# Tuning a nanobody against ChaB

The starting design is a nanobody that sits against a largely helical surface of its target, the putative cation transport regulator ChaB. All structures and outcomes here are computed predictions, not measurements.

Target sequence: MPYKDNASLPDAVQHVLPEHAQAIYREAFNHAWEEYKHASDRRGDQGREETAHKVAWSAVKQTYKKGDDDKWHPK

Starting nanobody: QVQLVESGGGLVRTGGSLRLSCAASGSILGANAVKWYRQAPGLQREWIATITVEGRTSYASSVEGRFTGSRENEETVYLYLNNLEPEDTAVYYCEVFDYSDDRTYWGQGTQVTVSS

Predicted starting complex, target first:
């Protein structure tokens, strides 16, 4: 299910990502959610959500890294 | 350092109930799907439940209708075991694949023993 704004992201994601990284996460999630809607590819909404979360984290990791404070910072 | 800790196991009679917990500090449980597995002596570890980031649940057919998973908060997930049978005797584990570091984490397990 797509996220309309950063405030609708899972609480744990909002807690560890700064606002710009949250936007990257949300945009990548929503894009993957739309792309992964073919019935032949996944087991309903659970698999679709799991794939979109993986893609979202991959997008964030391109420009951000996890710090010792369990928060994410620009590379 | 990431540590998943299961608790809540014990000895219970057939038909009884237990609540298992999986706990970890930080974001690992809240940001990732949490899976429950069990391993009976001499058998392979068996997937039994998944709780997604969004709180959706799915279950192995052997436990569906009897077991219920839920999220309590960002640091705690529960598995409710109802109508337990001797065949449910096993060590129960929670597992997380952390998308942020691409690593799998397991707890040490909690023993559930169901007597006749």
């Amino acid at each position: 299910m797509p996220y309309k704004d950063n405030a609708s992201l899972p609480d744990a994601v909002q807690h560890v990502l700064p606002e710009h990284a949250q936007a990257i996460y949300r945009e990548a999630f929503n894009h993957a959610w739309e792309e992964y809607k073919h019935a032949s590819d996944r087991r309903g909404d659970q698999g679709r959500e799991e794939t979109a979360h993986k893609v979202a984290w991959s997008a964030v990791k391109q420009t951000y890294k996890k710090g010792d404070d369990d928060k994410w910072h620009p590379k | 350092q990431v540590q998943l800790v299961e608790s809540g196991g014990g000895l219970v009679r057939t038909g009884g109930s237990l609540r298992l917990s999986c706990a970890a500090s930080g974001s690992i449980l809240g940001a990732n799907a949490v899976k429950w597995y069990r391993q009976a002596p001499g058998l392979q570890r068996e997937w039994i439940a998944t709780i997604t980031v969004e709180g959706r649940t799915s279950y192995a057919s052997s436990v569906e209708g009897r077991f219920t998973g839920s999220r309590e908060n960002e640091e705690t997930v529960y598995l409710y075991l109802n109508n337990l049978e001797p065949e449910d005797t096993a060590v129960y584990y929670c597992e997380v694949f952390d998308y942020s570091d691409d690593r799998t984490y397991w707890g040490q397990g909690t023993q559930v023993t169901v007597s006749s």

Numbering runs sequentially along each chain, not by an antibody scheme. The binder's CDR2 loop meets target Gln46, Glu49 and His53, while CDR3 lies against target Lys54, Trp57, Lys61 and Trp72. Each variant is made from, and compared with, the working design: the best so far, initially the starting nanobody.

## S58T + Y99F

Problem: Binder Ser58 hydrogen-bonds to target Gln46, and binder Tyr99 rests against target His53, Lys54 and Trp57. Is S58T + Y99F predicted to be beneficial, detrimental or neutral?

Solution: Neutral, so the working design stays. Thr58 loses the hydrogen bond, while Phe99 keeps the packing and adds target Glu50. The tyrosine hydroxyl seems dispensable, though the mutations could offset each other.

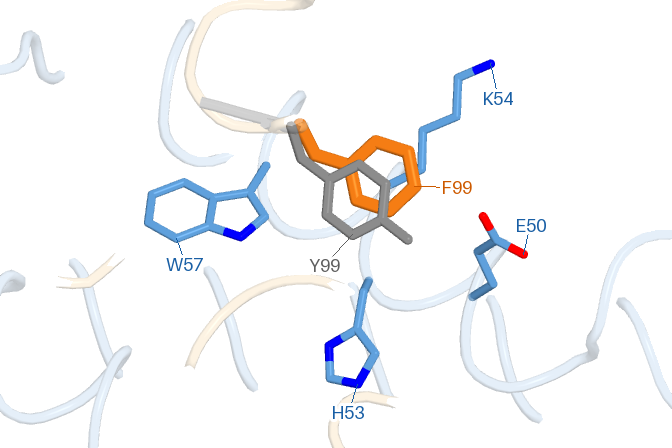
Y99F beside target Glu50, His53, Lys54 and Trp57, with the old side chain gray, the new one orange and target residues blue. Only one of the repeated predictions is pictured each time, with dashes for its possible hydrogen bonds; a bond that most other predictions lack is treated as absent in the text.

## E54P + Y99F

Problem: Binder Glu54 hydrogen-bonds to target Tyr3 and His53, and binder Tyr99 also touches that histidine. Does E54P + Y99F improve predicted binding?

Solution: No, predicted binding is worse. Pro54 touches only target Glu49, and Phe99 leaves target His53. Since the earlier Phe99 variant holds steady, proline's inability to make those hydrogen bonds is the likelier cause.

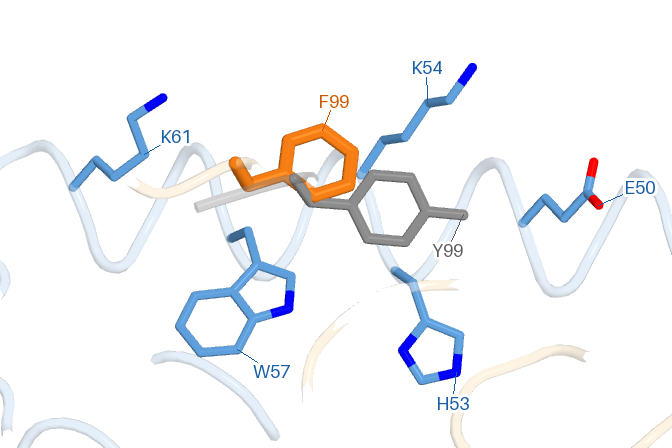
Y99F with target His53, Lys54, Trp57 and Lys61.

## R56H + S100L

Problem: Binder Arg56 forms a salt bridge with target Glu49, and binder Ser100 nestles against target Trp57 and Trp72. Is R56H + S100L deleterious to modelled binding?

Solution: Yes, severely. The binder cannot be placed reliably, so no contacts explain the result. A lost salt bridge or a poorly fitting leucine could contribute.

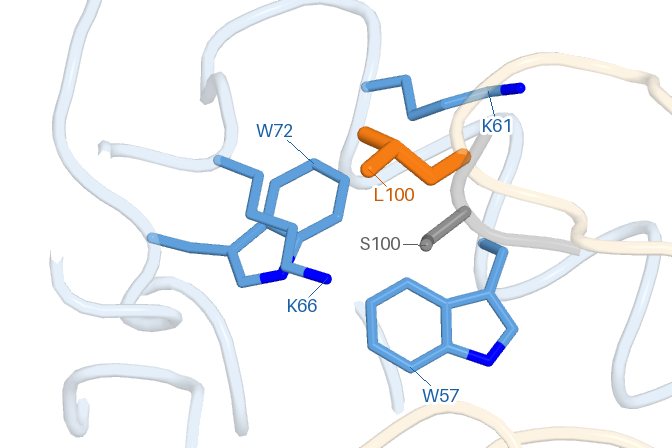
S100L with target Trp57, Lys61, Lys66 and Trp72.

## S27V + A31S

Problem: In CDR1, Ser27 grazes target Ala12 and Val16, and Ala31 grazes target Ala12 and Trp57. Can S27V + A31S be made without an expected loss of binding?

Solution: Yes, predicted binding holds steady, though the mutations are not kept. Val27 sits more snugly against the same partners, while Ser31 stays peripheral. Contacts gained and lost in CDR2 may cancel out.

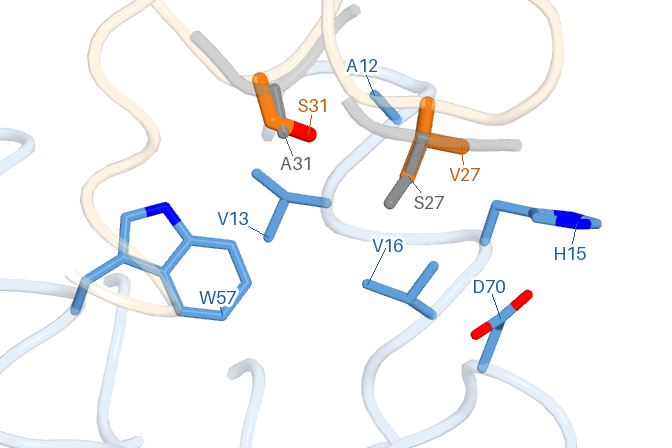
S27V + A31S with target Ala12, Val13, Val16 and Trp57.

## Y99K + S100D

Problem: Binder Tyr99 and Ser100 both lean on target Trp57. Which prediction fits Y99K + S100D: beneficial, detrimental or neutral?

Solution: Strongly detrimental, with no dependable binding arrangement. Lys99 would bring positive charge near target Lys54, and Asp100 may be costly to bury against tryptophans, but their effects cannot be separated.

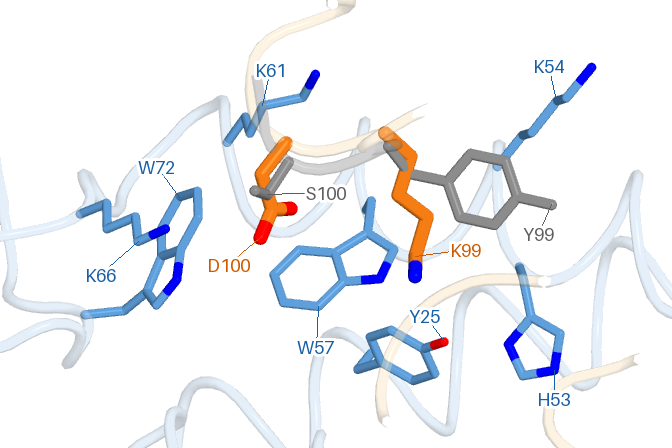
Y99K + S100D laid onto the working design's pose, with target Lys54, Trp57 and Trp72.

## S27N + R56Y

Problem: Binder Ser27 lightly brushes target Ala12 and Val16, while binder Arg56 pairs with target Glu49. Does S27N + R56Y make the modelled binding better?

Solution: No, it is predicted to weaken. Asn27 makes closer contact, but Tyr56 hardly reaches target Glu49. Losing the salt bridge without a replacement bond from position 56 probably outweighs the added packing.

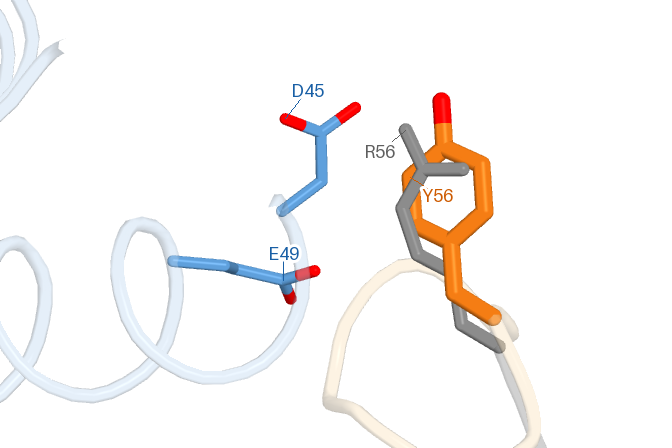
R56Y with target Asp45 and Glu49.

## Y99Q + D102Y

Problem: Binder Tyr99 lies against target His53, Lys54 and Trp57, and binder Asp102 forms a salt bridge with target Lys61. Is Y99Q + D102Y predicted to be deleterious?

Solution: Yes, highly so, and the complex has no trustworthy geometry. Removing both the aromatic ring at 99 and the charge at 102 plausibly unseats CDR3.

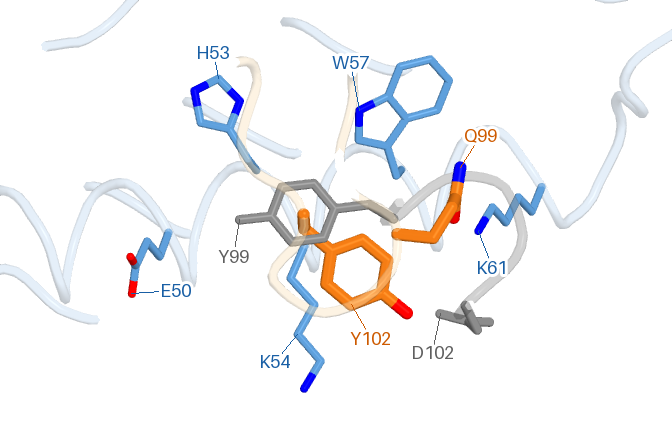
Y99Q + D102Y with target His53, Lys54, Trp57 and Lys61.

## Y99E + D102W

Problem: Binder Tyr99 and Asp102 both hold target Lys61, through backbone and side chain respectively. Is binding expected to survive Y99E + D102W intact?

Solution: No, predicted binding falls sharply, and the binder's placement is uncertain. Tryptophan cannot replace the salt bridge, and an acid at 99 apparently does not compensate.

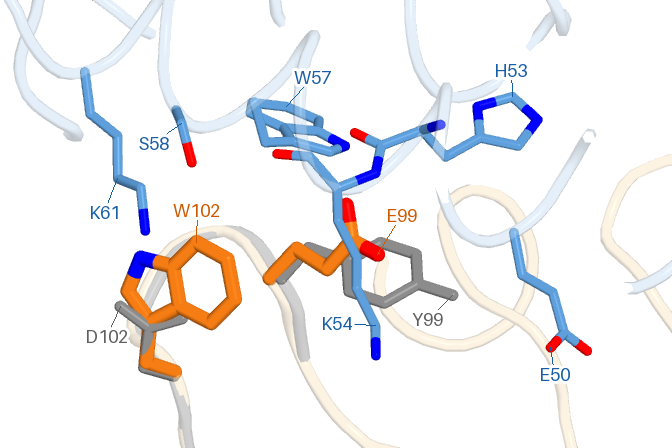
Y99E + D102W laid onto the working design's pose, with target Lys54, Trp57 and Lys61.

## E54Q + R56N

Problem: Binder Glu54 bonds to target Tyr3 and His53 but lies near the like-charged target Glu49, the partner of binder Arg56. Is E54Q + R56N computed to be beneficial, detrimental or neutral?

Solution: Beneficial, and this becomes the working design. Gln54 hydrogen-bonds to target Tyr3 and the backbone of target Met1. Target Glu49 now accepts hydrogen bonds from binder Asn56, Thr52 and the backbones of Val53 and Gln54. Relieving charge repulsion probably helps CDR2 settle around this acid, although neither mutation is tested alone.

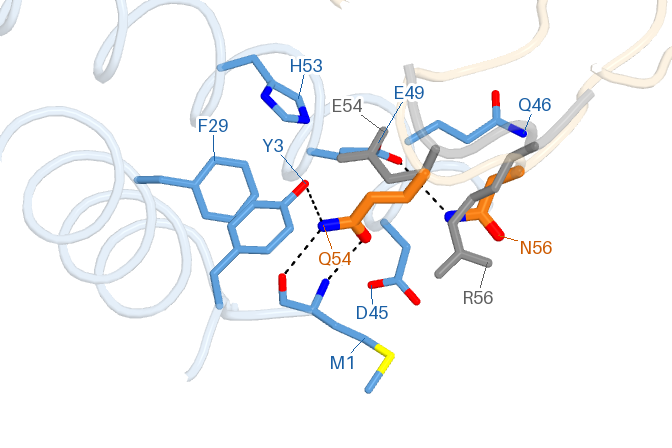
E54Q + R56N with target Met1, Tyr3, Glu49 and His53.

## A31G + T50F

Problem: Binder Ala31 skims target Ala12, Val13 and Trp57, and binder Thr50 only just reaches target Glu50. Does A31G + T50F strengthen predicted binding?

Solution: No, it is predicted to be far weaker. Phe50 gains contact with target Gln46, while Gly31 skims only target Ala12. These contacts do not explain so large a loss; crowding or extra loop flexibility might.

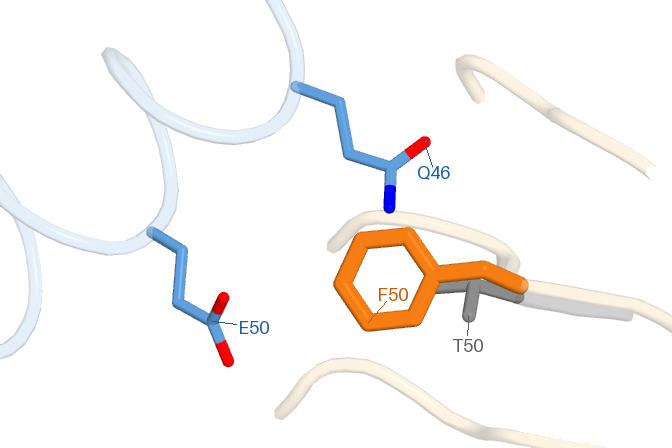
T50F with target Gln46 and Glu50.

## S27D + Q54N

Problem: Binder Ser27 now rests on target Ala12, and binder Gln54 engages target Met1, Tyr3 and Glu49. Is S27D + Q54N deleterious to computed binding?

Solution: Yes, deleterious. Asp27 gains a hydrogen bond to target His15, but binder Glu74 loses its own to that residue. Asn54 keeps target Tyr3 and Glu49 yet seems too short to reach Met1.

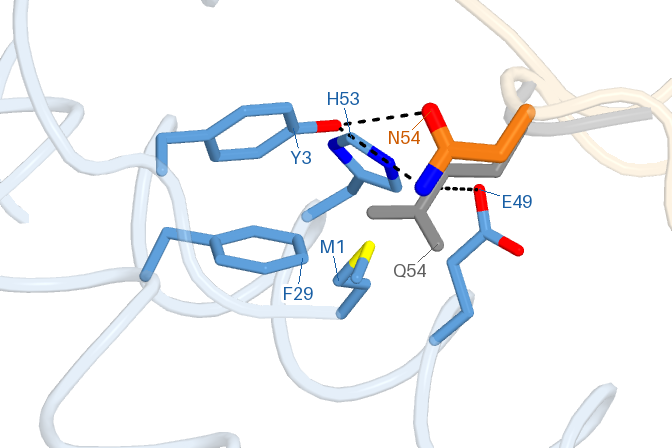
Q54N with target Met1, Tyr3 and Glu49.

## T52I + S58G

Problem: Binder Thr52 hydrogen-bonds to target Glu49, and binder Ser58 to target Gln46. Can T52I + S58G be adopted with no predicted cost?

Solution: No, expected binding drops steeply, and no convincing complex emerges. Both mutations remove hydroxyls, which plausibly deprives this polar patch of partners.

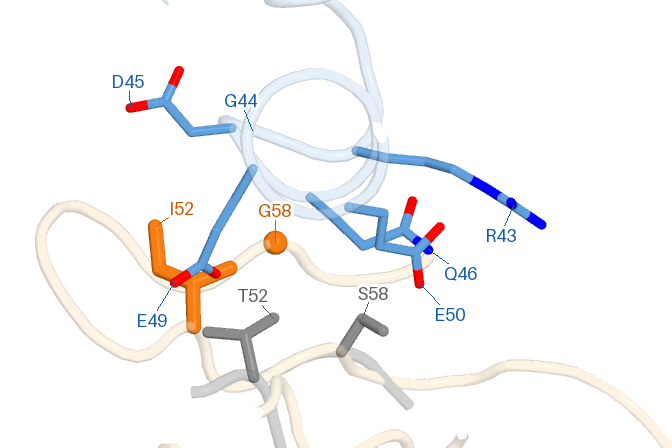
T52I + S58G with target Gln46, Glu49 and Glu50.

## Q54R + Y99E

Problem: Binder Gln54 bonds to target Met1 and Tyr3, while binder Tyr99 covers target His53, Lys54 and Trp57. Is the prediction for Q54R + Y99E beneficial, detrimental or neutral?

Solution: Detrimental. Arg54 keeps target Tyr3 but loses Met1. Glu99 retains its neighbours and adds a salt bridge to target Lys54. The new charge pairing apparently cannot repay the loss of the ring, the Met1 bond, or both.

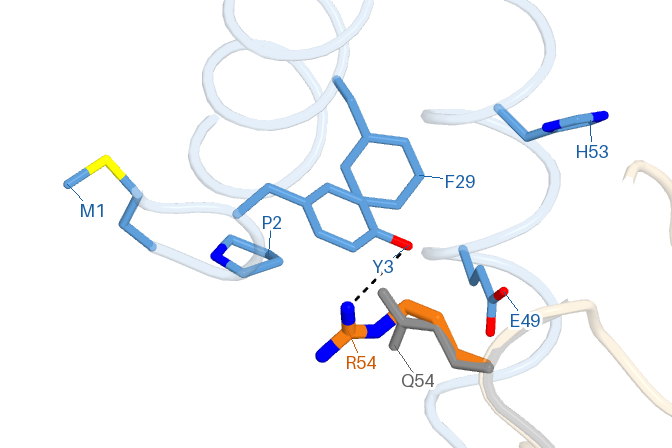
Q54R with target Met1, Pro2, Tyr3 and Glu49.

## Y99W + D102W

Problem: Binder Tyr99 presses against target Trp57, and binder Asp102 pairs with target Lys61. Does Y99W + D102W raise modelled affinity?

Solution: No, modelled binding is far worse, with no reliable placement. Position 99 stays aromatic, so suspicion falls on the lost salt bridge, though either tryptophan could also be too bulky.

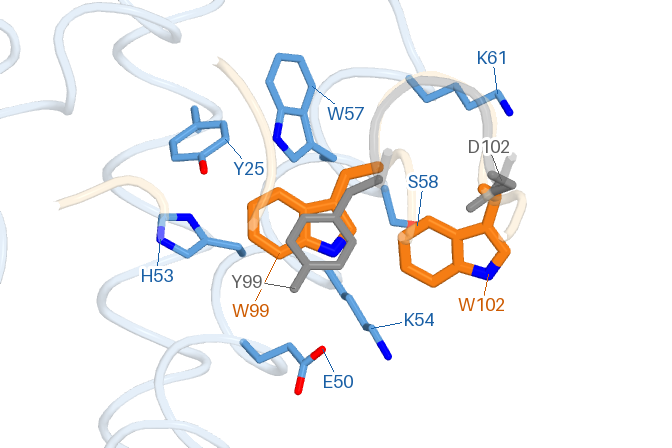
Y99W + D102W with target Lys54, Trp57 and Lys61.

## S58Q + S100Q

Problem: Binder Ser58 bonds to target Gln46, and binder Ser100 touches target Trp57 and Trp72. Is S58Q + S100Q expected to be deleterious?

Solution: No, it is predicted to be advantageous and becomes the working design. Gln58 trades its hydrogen bond for packing against target Gln46. Gln100 keeps both tryptophan contacts and adds hydrogen bonds to target Lys66, Trp72 and, through its backbone, Lys61. That longer polar reach may explain the gain, but the mutations are not tested separately.

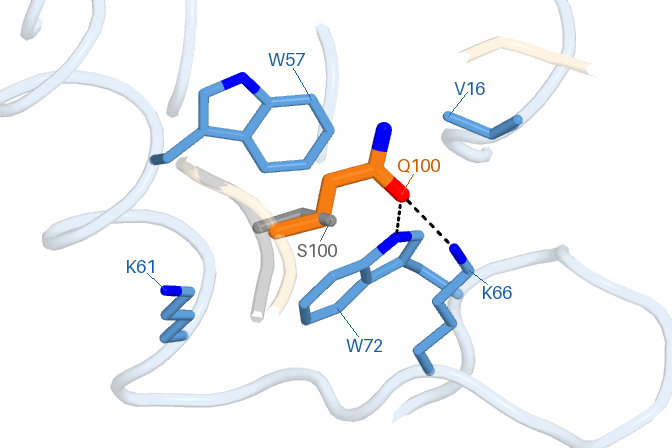
S100Q with target Trp57, Lys61, Lys66 and Trp72.

## Q54M + Q58L

Problem: Binder Gln54 hydrogen-bonds to target Met1 and Tyr3, and binder Gln58 lies against target Gln46. Is Q54M + Q58L safe for predicted binding?

Solution: No, binding is expected to drop. Met54 retains only target Glu49, and Leu58 finds no lasting partner. These sites seem to prefer amides to hydrophobic side chains of similar size.

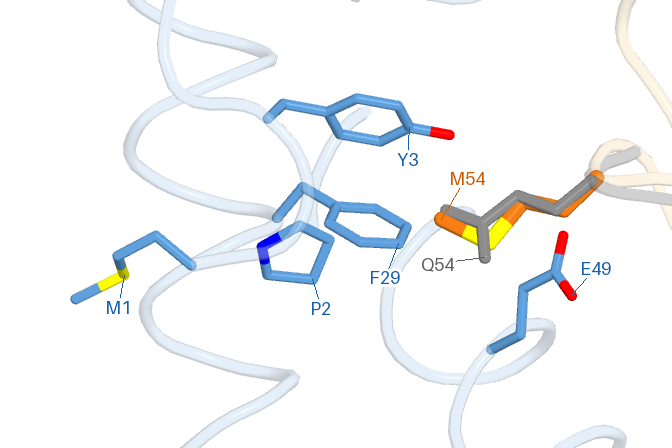
Q54M with target Met1, Tyr3 and Glu49.

## The resulting design

The best design carries E54Q + R56N + S58Q + S100Q and is predicted to bind far better than the start, with a confidently modelled interface.

Final sequence: QVQLVESGGGLVRTGGSLRLSCAASGSILGANAVKWYRQAPGLQREWIATITVQGNTQYASSVEGRFTGSRENEETVYLYLNNLEPEDTAVYYCEVFDYQDDRTYWGQGTQVTVSS

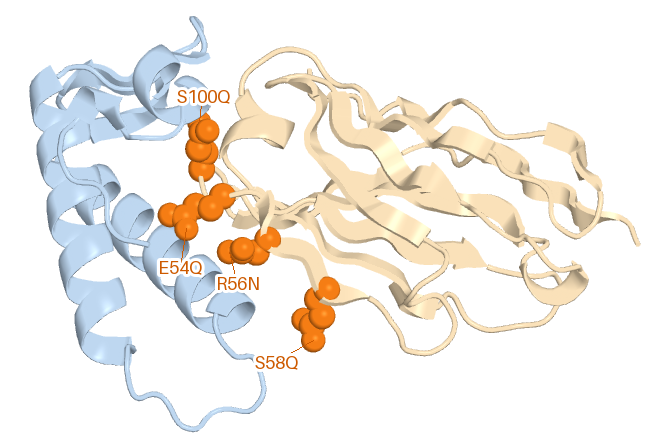
The whole complex, with the target pale blue, the binder pale orange and the side chains that differ from the start as orange spheres.

## What ChaB wants from a binder

Because the mutations come in pairs, single-position preferences are inferences. In CDR2, the predictions favor neutral hydrogen-bonding side chains around target Glu49: binder Thr52, Asn56 and Gln54, the last also reaching target Met1 and Tyr3. Binder Gln58 suits target Gln46.

In CDR3, they favor tyrosine, or perhaps phenylalanine, at 99 against target His53, Lys54 and Trp57. Glutamine at 100 combines tryptophan packing with hydrogen bonds, and aspartate at 102 complements target Lys61.

The predictions argue against proline, methionine or a charge at binder position 54, a charge at 99, and aromatic replacements for Asp102. Extra contacts from position 27 bring no net gain in any variant tried, so the favored approach is to protect the polar network of CDR2 and the packing and salt bridge of CDR3.